# Side-chain changes in a nanobody designed against a DUF4307 protein

The starting design was a 116-residue nanobody (VHH) that lay along a strand of its target, the DUF4307 domain-containing protein of Candidatus Phosphoribacter hodrii. All structures and effects on binding described here came from structure prediction, and should be read as plausible estimates rather than measurements.

Target sequence: MSSQRPRITPGTGKWWALGIAFTLAFTGFASWKVLSVADQAIDVTLTAVSVVDDRTTVVTFDLHRPPAQAVVCTVQAQDQRKAVVGTVTVDLPPATERTTTHQVTVKTTTRAFTGLVHDCVRA

Starting design: EVQLVESGGGLVQAGGSLRLSCAASGSIARYKFVGWYRQAPGKQRVVVASISSTGALTYSNSVKGRFTISRDNAKNTVYLQMNSLKPEDTAVYYCWLRDYSKKDYWGQGTQVTVSS

In silico complex, binder last:
Amino acid sequence: MSSQRPRITPGTGKWWALGIAFTLAFTGFASWKVLSVADQAIDVTLTAVSVVDDRTTVVTFDLHRPPAQAVVCTVQAQDQRKAVVGTVTVDLPPATERTTTHQVTVKTTTRAFTGLVHDCVRA
Amino acid sequence: EVQLVESGGGLVQAGGSLRLSCAASGSIARYKFVGWYRQAPGKQRVVVASISSTGALTYSNSVKGRFTISRDNAKNTVYLQMNSLKPEDTAVYYCWLRDYSKKDYWGQGTQVTVSS
Repeated sequence: MSSQRPRITPGTGKWWALGIAFTLAFTGFASWKVLSVADQAIDVTLTAVSVVDDRTTVVTFDLHRPPAQAVVCTVQAQDQRKAVVGTVTVDLPPATERTTTHQVTVKTTTRAFTGLVHDCVRA
Repeated sequence: EVQLVESGGGLVQAGGSLRLSCAASGSIARYKFVGWYRQAPGKQRVVVASISSTGALTYSNSVKGRFTISRDNAKNTVYLQMNSLKPEDTAVYYCWLRDYSKKDYWGQGTQVTVSS
């Protein structure tokens, strides 16, 4: 009987080093991707909704986007049941400033309860 | 080609008001955007305010609540009412139109200077 099973102890330091390196690389890559996507993101902050009368609602919002990016937004007014009672698609001009304020008038078929910006996309 | 002529610029004390006018040689209602840009010395030309063809208003955050854009389609004129002026509003103000082919048209500019 020349031998028992091998007594080779794996180099756990090597595996820990590989795991740490992979984790750091993955974390760094993921962080870079998140920051890159956030820098190119188009975000909207609703700042005010004014229901002027039974046919008219004014929606005010701030648009955050890459500089010089033209944007088209769909703005909606809704009643208490969240049914859309008015919608308008508006073109918003490019600007060097990242944040601009927009005021959009939505004509409605009945009195709205609230308004919102449904989406904004690159134009 | 449309011609744009600005007027109403000048020197004003901080806290004062000015009203800029831009007369167009043709119908402004046919344009995708009408508005105002400004360029301070050493800076890029930036939007101040605009009106879209659907009536959406746009303001730079630096001027919201102080400036008001309006238009008179019958007179083919765009106005910028500037209230509560600050020294940082000092710039050359340009009237601007953009057509649906994304072509831009500019006026010659009018100087606005706000002294402290």

Residues were numbered sequentially along each chain, without an antibody numbering scheme. In the binder's CDR2, Leu57 and Tyr59 formed main-chain hydrogen bonds with the backbone of target Gln103 and Thr101. Between them, binder Thr58 hydrogen-bonded to target His102 and rested against both His102 and Pro93, while binder Ala56 met target Val90. In CDR1, Phe33 covered target Asp91, Leu92 and Pro93, and its neighbor Lys32 also lay against the aspartate.

The binder's framework contributed too. Its Val47 touched target Ala95, its Ser60 and Asn61 hydrogen-bonded to target Glu97 and Thr101 respectively, and its Lys64 bonded to target Thr101 and formed a salt bridge with target Asp62. Each variant was compared with the parent sequence, meaning the best design up to that point.

## Phe33→Trp

Predicted binding was weaker with Phe33→Trp in CDR1. The larger ring kept the old contacts, reached target Pro94 and hydrogen-bonded to the backbone of target Asp91, while binder Asn61 gained a backbone hydrogen bond with target Glu97. However, binder Thr58 left target Pro93, and binder Asn61 and Lys64 lost their hydrogen bonds to target Thr101. These losses may have outweighed the gains.

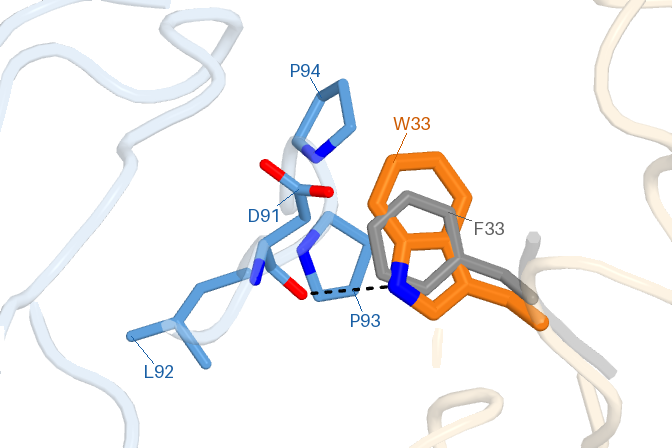
Phe33→Trp beside target Asp91, Leu92, Pro93 and Pro94, with the old side chain in gray, the new one in orange and target residues in blue. The close-ups each come from a single predicted structure, whose polar contacts are dashed; the description keeps to bonds found in a majority of the models.

## Phe33→Ile

The change Phe33→Ile was computed to be strongly unfavorable. The binder could no longer be placed reliably on the target. A short, branched side chain probably could not replace the flat ring that had spanned target Asp91 to Pro93.

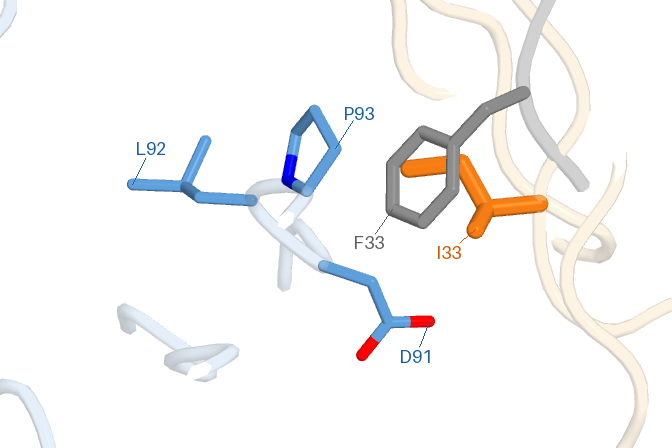
Phe33→Ile with target Asp91, Leu92 and Pro93.

## Arg30→Gly + Lys32→Arg

The CDR1 variant Arg30→Gly + Lys32→Arg was expected to be a much weaker binder, and its position on the target was uncertain. Binder Arg30 had made no steady contact, whereas Lys32 had leaned on target Asp91. Glycine may have loosened the loop, or the broader arginine may have fitted poorly; the two effects could not be separated.

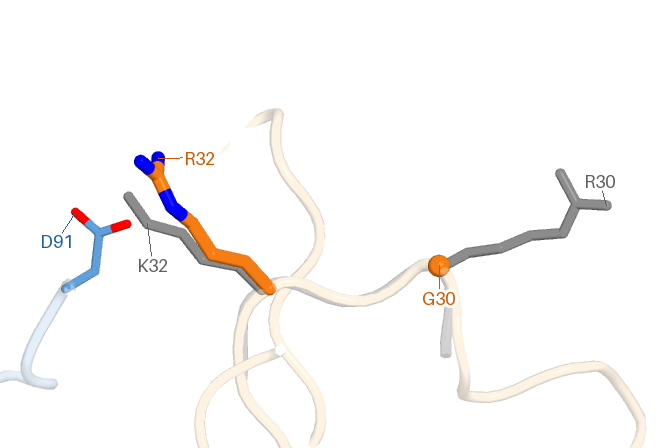
Arg30→Gly + Lys32→Arg, superimposed on the parent's pose, with target Asp91.

## Leu57→Ile

With Leu57→Ile in CDR2, predicted binding was much weaker. The main-chain hydrogen bond to target Gln103 survived, so the contacts did not explain the loss.

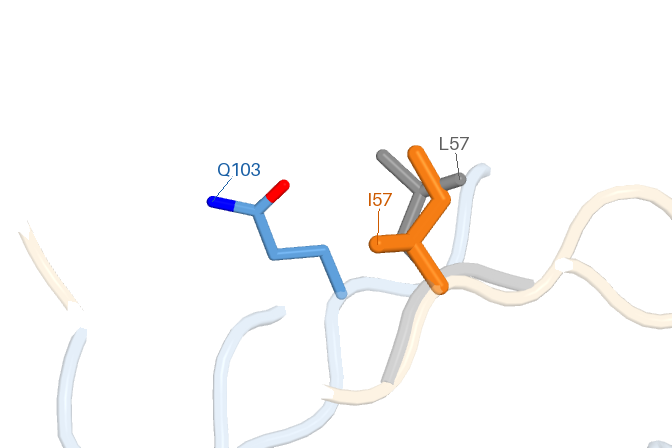
Leu57→Ile next to target Gln103.

## Phe33→Trp + Thr58→Ser

The combination Phe33→Trp + Thr58→Ser was computed to be favorable and became the parent sequence. Binder Trp33 again covered target Asp91 to Pro94 and bonded to the Asp91 backbone, while binder Ser58 kept threonine's hydrogen bond and contact with target His102. At target Glu97, a backbone hydrogen bond involving binder Asn61 replaced the bond from binder Ser60.

Since tryptophan alone had been unfavorable, serine made the difference in this background, and this time the hydrogen bonds to target Thr101 were retained. Removing threonine's methyl group plausibly made room for the indole, as both positions bordered target Pro93. Serine was not examined alone.

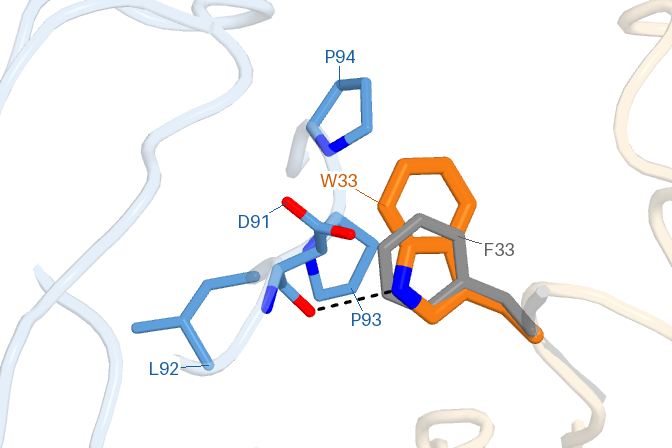
Phe33→Trp in the double variant, with target Asp91, Leu92, Pro93 and Pro94.

## Ser58→Asn

Ser58→Asn made predicted binding far weaker, and no dependable complex emerged. Asparagine can also form hydrogen bonds, but its larger amide probably did not fit where the serine had met target His102.

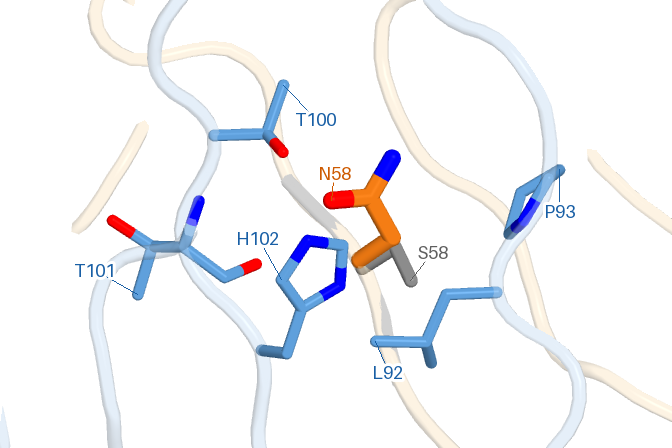
Ser58→Asn, overlaid on the parent's pose, near target Leu92, Pro93 and Thr100 to His102.

## Leu57→Ala

A much weaker binder was expected from Leu57→Ala, which had no well-defined placement. In the parent sequence, Leu57 lay against target Gln103 besides bonding to its backbone. Alanine offers the same main chain, so this result and the isoleucine one together suggested that leucine's size and shape mattered.

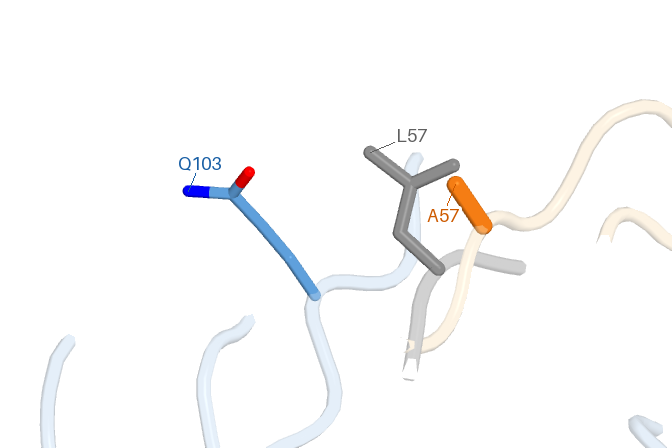
Leu57→Ala beside target Gln103.

## Ser52→Arg

In CDR2, Ser52→Arg was computed to be highly unfavorable, leaving the binding arrangement unresolved. Serine had only grazed target Asp91. Although arginine could in principle pair with that acid, there was probably too little space for so long a side chain.

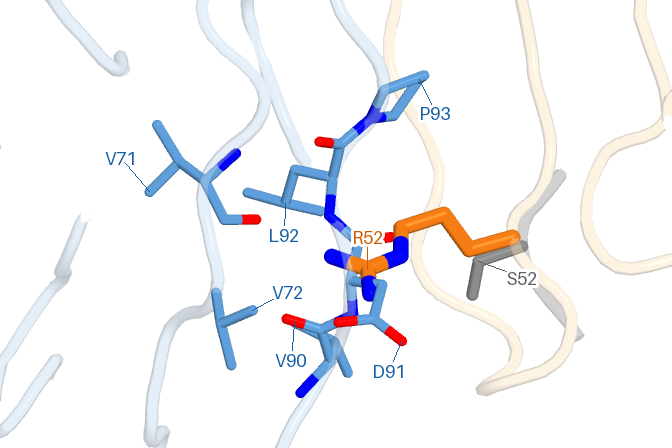
Ser52→Arg, placed on the parent's pose, with target Val71, Val72 and Val90 to Pro93.

## Trp33→Asn

Predicted binding was far weaker after Trp33→Asn, and the binder had no reliable position. A small polar amide presumably could not cover target Asp91 to Pro94 as the indole had. Like isoleucine, it pointed to a need for an aromatic face here.

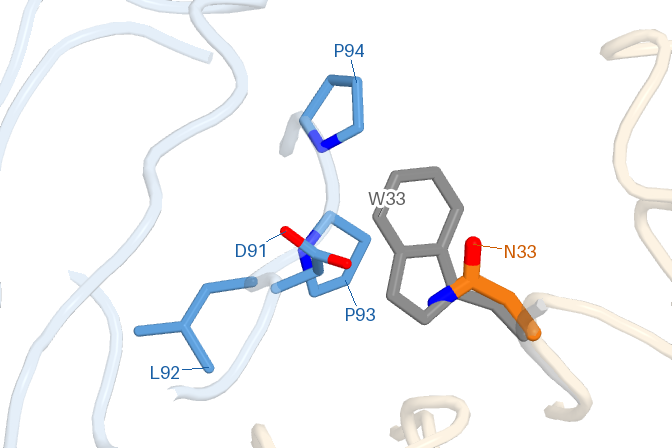
Trp33→Asn, superimposed on the parent's pose, facing target Asp91 to Pro94.

## Ser101→Gly

The CDR3 variant Ser101→Gly was expected to be a stronger binder, and the change was carried forward with Trp33 and Ser58. Neither serine nor glycine touched the target steadily, so the contacts offered no explanation. Glycine may have allowed the loop a more suitable conformation.

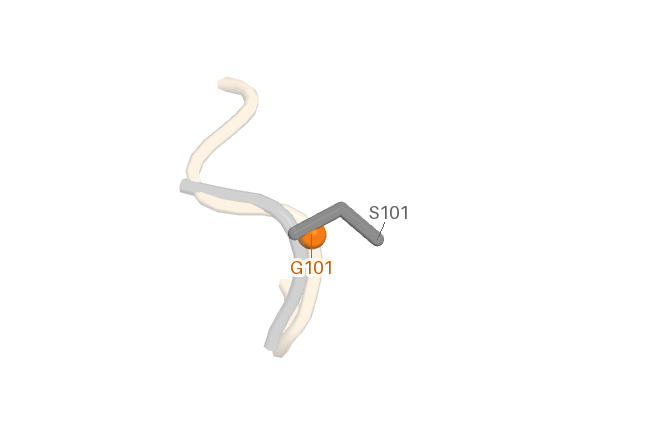
Ser101→Gly in the binder, with no target residue near enough to be drawn.

## Thr54→Ser

Thr54→Ser in CDR2 left predicted binding essentially unchanged, and the parent sequence kept threonine. Both side chains merely brushed target Thr89 and Val90, suggesting that the methyl group contributed little.

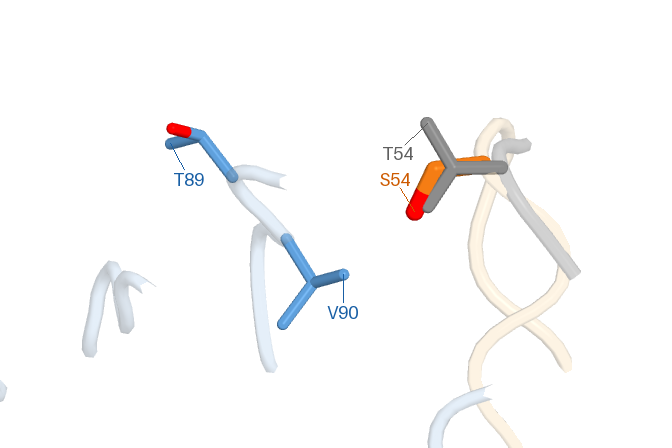
Thr54→Ser near target Thr89 and Val90.

## Leu57→Trp + Ser58→Gly

Together, Leu57→Trp + Ser58→Gly were computed to be very unfavorable, and the complex became uncertain. Tryptophan put a bulky ring where leucine had met target Gln103, while glycine removed the hydroxyl facing target His102 and added flexibility. Either could have disturbed the strand pairing.

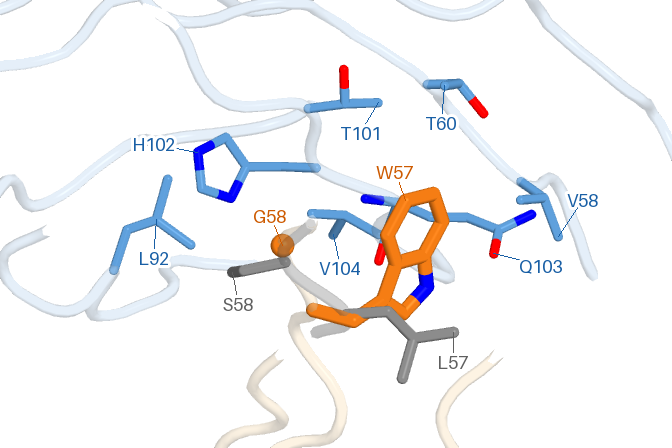
Leu57→Trp + Ser58→Gly, overlaid on the parent's pose, with target residues including Leu92 and Thr101 to Val104.

## Thr54→Leu + Ser58→His

For Thr54→Leu + Ser58→His, predicted binding was much weaker, with no trustworthy placement. Binder Thr54 had been peripheral, whereas Ser58 had directly engaged target His102. Crowding by the new histidine seemed the likelier cause, although the leucine could not be excluded.

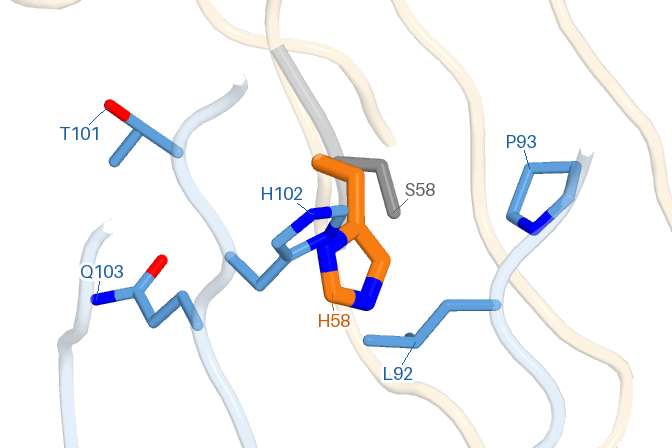
Ser58→His, placed on the parent's pose, among target Leu92, Pro93 and Thr101 to Gln103.

## Ser58→Pro + Tyr59→Asp

The variant Ser58→Pro + Tyr59→Asp was expected to be a far weaker binder and found no clear seat on the target. The original residues had bonded to target His102 and the backbone of target Thr101. Proline tends to distort strands, and aspartate exchanged an aromatic ring for a charge, so either might have disrupted this segment.

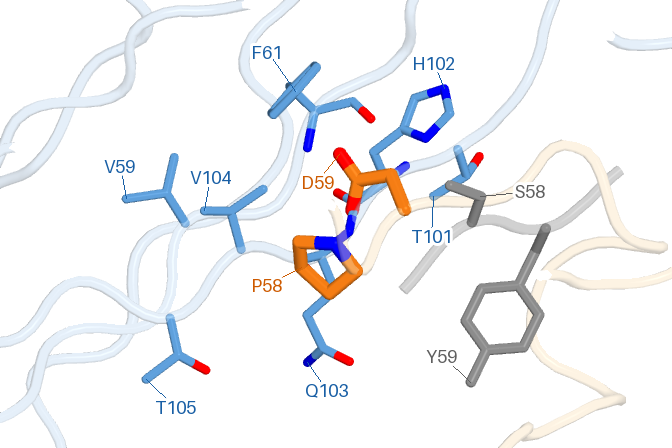
Ser58→Pro + Tyr59→Asp, superimposed on the parent's pose, with target Val59, Phe61 and Thr101 to Thr105.

## Gly55→Asn + Ser58→Gly

The pair Gly55→Asn + Ser58→Gly was computed to be strongly unfavorable, and the binder's orientation was left in doubt. Binder Gly55 had made only marginal contact with target Gln103 but may have helped CDR2 turn. Loss of the serine's bond to target His102 was another possible cause, and neither change was isolated.

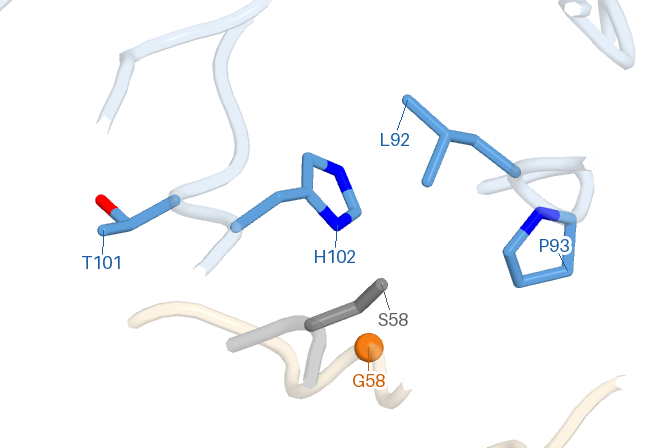
Ser58→Gly with target Leu92, Pro93, Thr101 and His102.

## Arg98→Leu

Predicted binding became much weaker with Arg98→Leu in CDR3. Arginine had just reached target Pro94, and leucine made no steady contact. Meanwhile, binder Ser58 shifted its packing from target His102 to Pro93. The arginine may therefore have supported the interface indirectly, though these small differences hardly accounted for so large an effect.

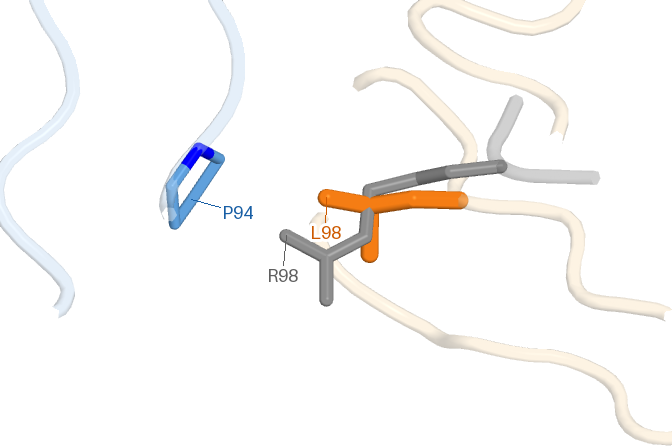
Arg98→Leu near target Pro94.

## Thr54→Gln

With Thr54→Gln, predicted binding was stronger, and the variant became the parent sequence. Threonine had only skimmed target Thr89 and Val90. Glutamine lay against target Val90 and Asp91 and hydrogen-bonded to both the backbone and the side chain of the aspartate. Its length apparently brought a polar group to partners that threonine and serine could not reach.

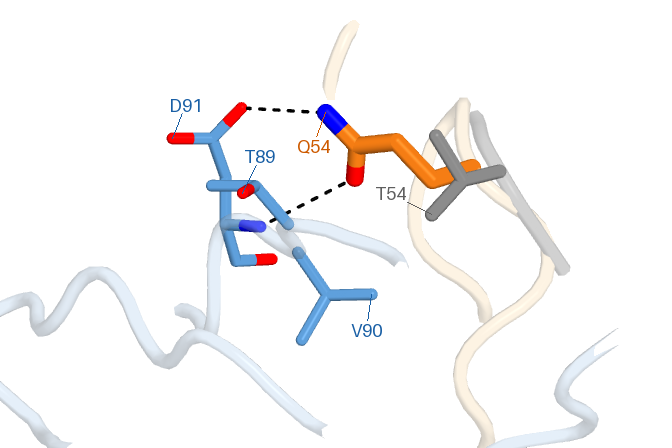
Thr54→Gln with target Thr89, Val90 and Asp91.

## Leu57→Val + Ser58→Arg

A far weaker binder was expected from Leu57→Val + Ser58→Arg, for which no reliable complex was obtained. Valine placed a β-branched side chain beside target Gln103, as isoleucine had, while arginine was probably too large for serine's site at target His102. Either or both could have been responsible.

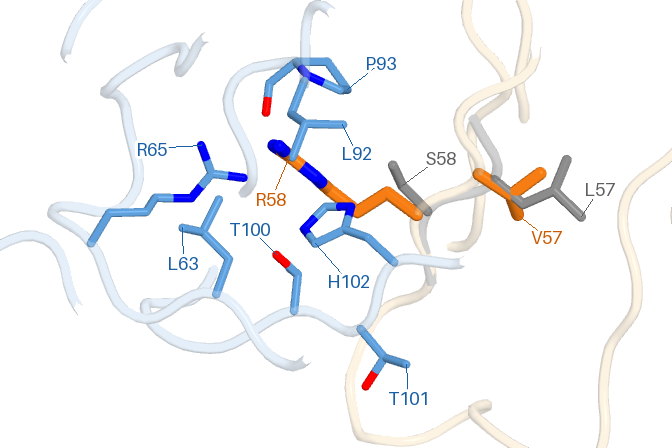
Leu57→Val + Ser58→Arg, overlaid on the parent's pose, with target residues including Leu92, Pro93 and Thr100 to His102.

## The final design and the target's preferences

The best design combined Phe33→Trp + Thr54→Gln + Ser101→Gly with Thr58→Ser. Its predicted binding was much stronger than that of the starting design, and its interface was modelled with confidence.

Final design: EVQLVESGGGLVQAGGSLRLSCAASGSIARYKWVGWYRQAPGKQRVVVASISSQGALSYSNSVKGRFTISRDNAKNTVYLQMNSLKPEDTAVYYCWLRDYGKKDYWGQGTQVTVSS

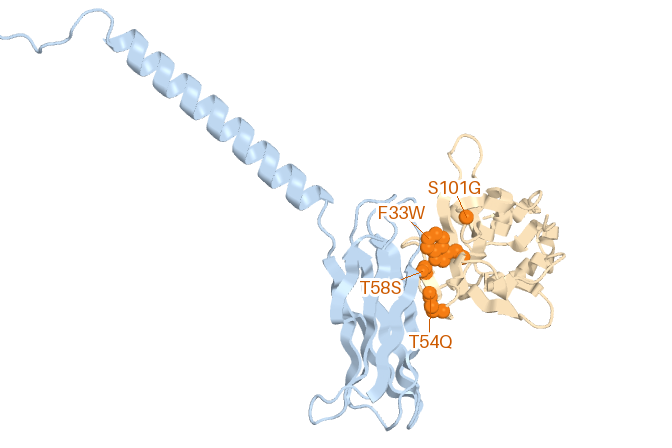
The whole final complex, with the target in pale blue, the binder in pale orange and side chains that differ from the start as orange spheres.

The predictions favored a binder whose residues 57 to 59 paired with the target strand from Thr101 to Gln103, with leucine at 57 and a small hydroxyl side chain at 58 facing target His102. They favored an aromatic ring at binder position 33 over target Asp91 to Pro94, with tryptophan surpassing phenylalanine only when accompanied by Ser58. At binder position 54, they preferred a polar side chain long enough to bond to target Asp91, and at 101, away from the interface, glycine. The framework completed the final interface: binder Val46, Val47 and Asn61 met the target loop from Ala95 to Glu97, and binder Lys64 paired its charge with target Asp62.

The predictions argued against isoleucine or asparagine at binder position 33, replacement of Leu57, asparagine at 58, arginine at 52 and leucine in place of Arg98. Histidine, arginine, glycine and proline at 58 also appeared in unfavorable variants, though only alongside other changes, as did the changes at 30 and 32. Overall, the models favored preserving the paired strand, keeping its central side chain small and adding hydrogen bonds to target Asp91 from nearby positions.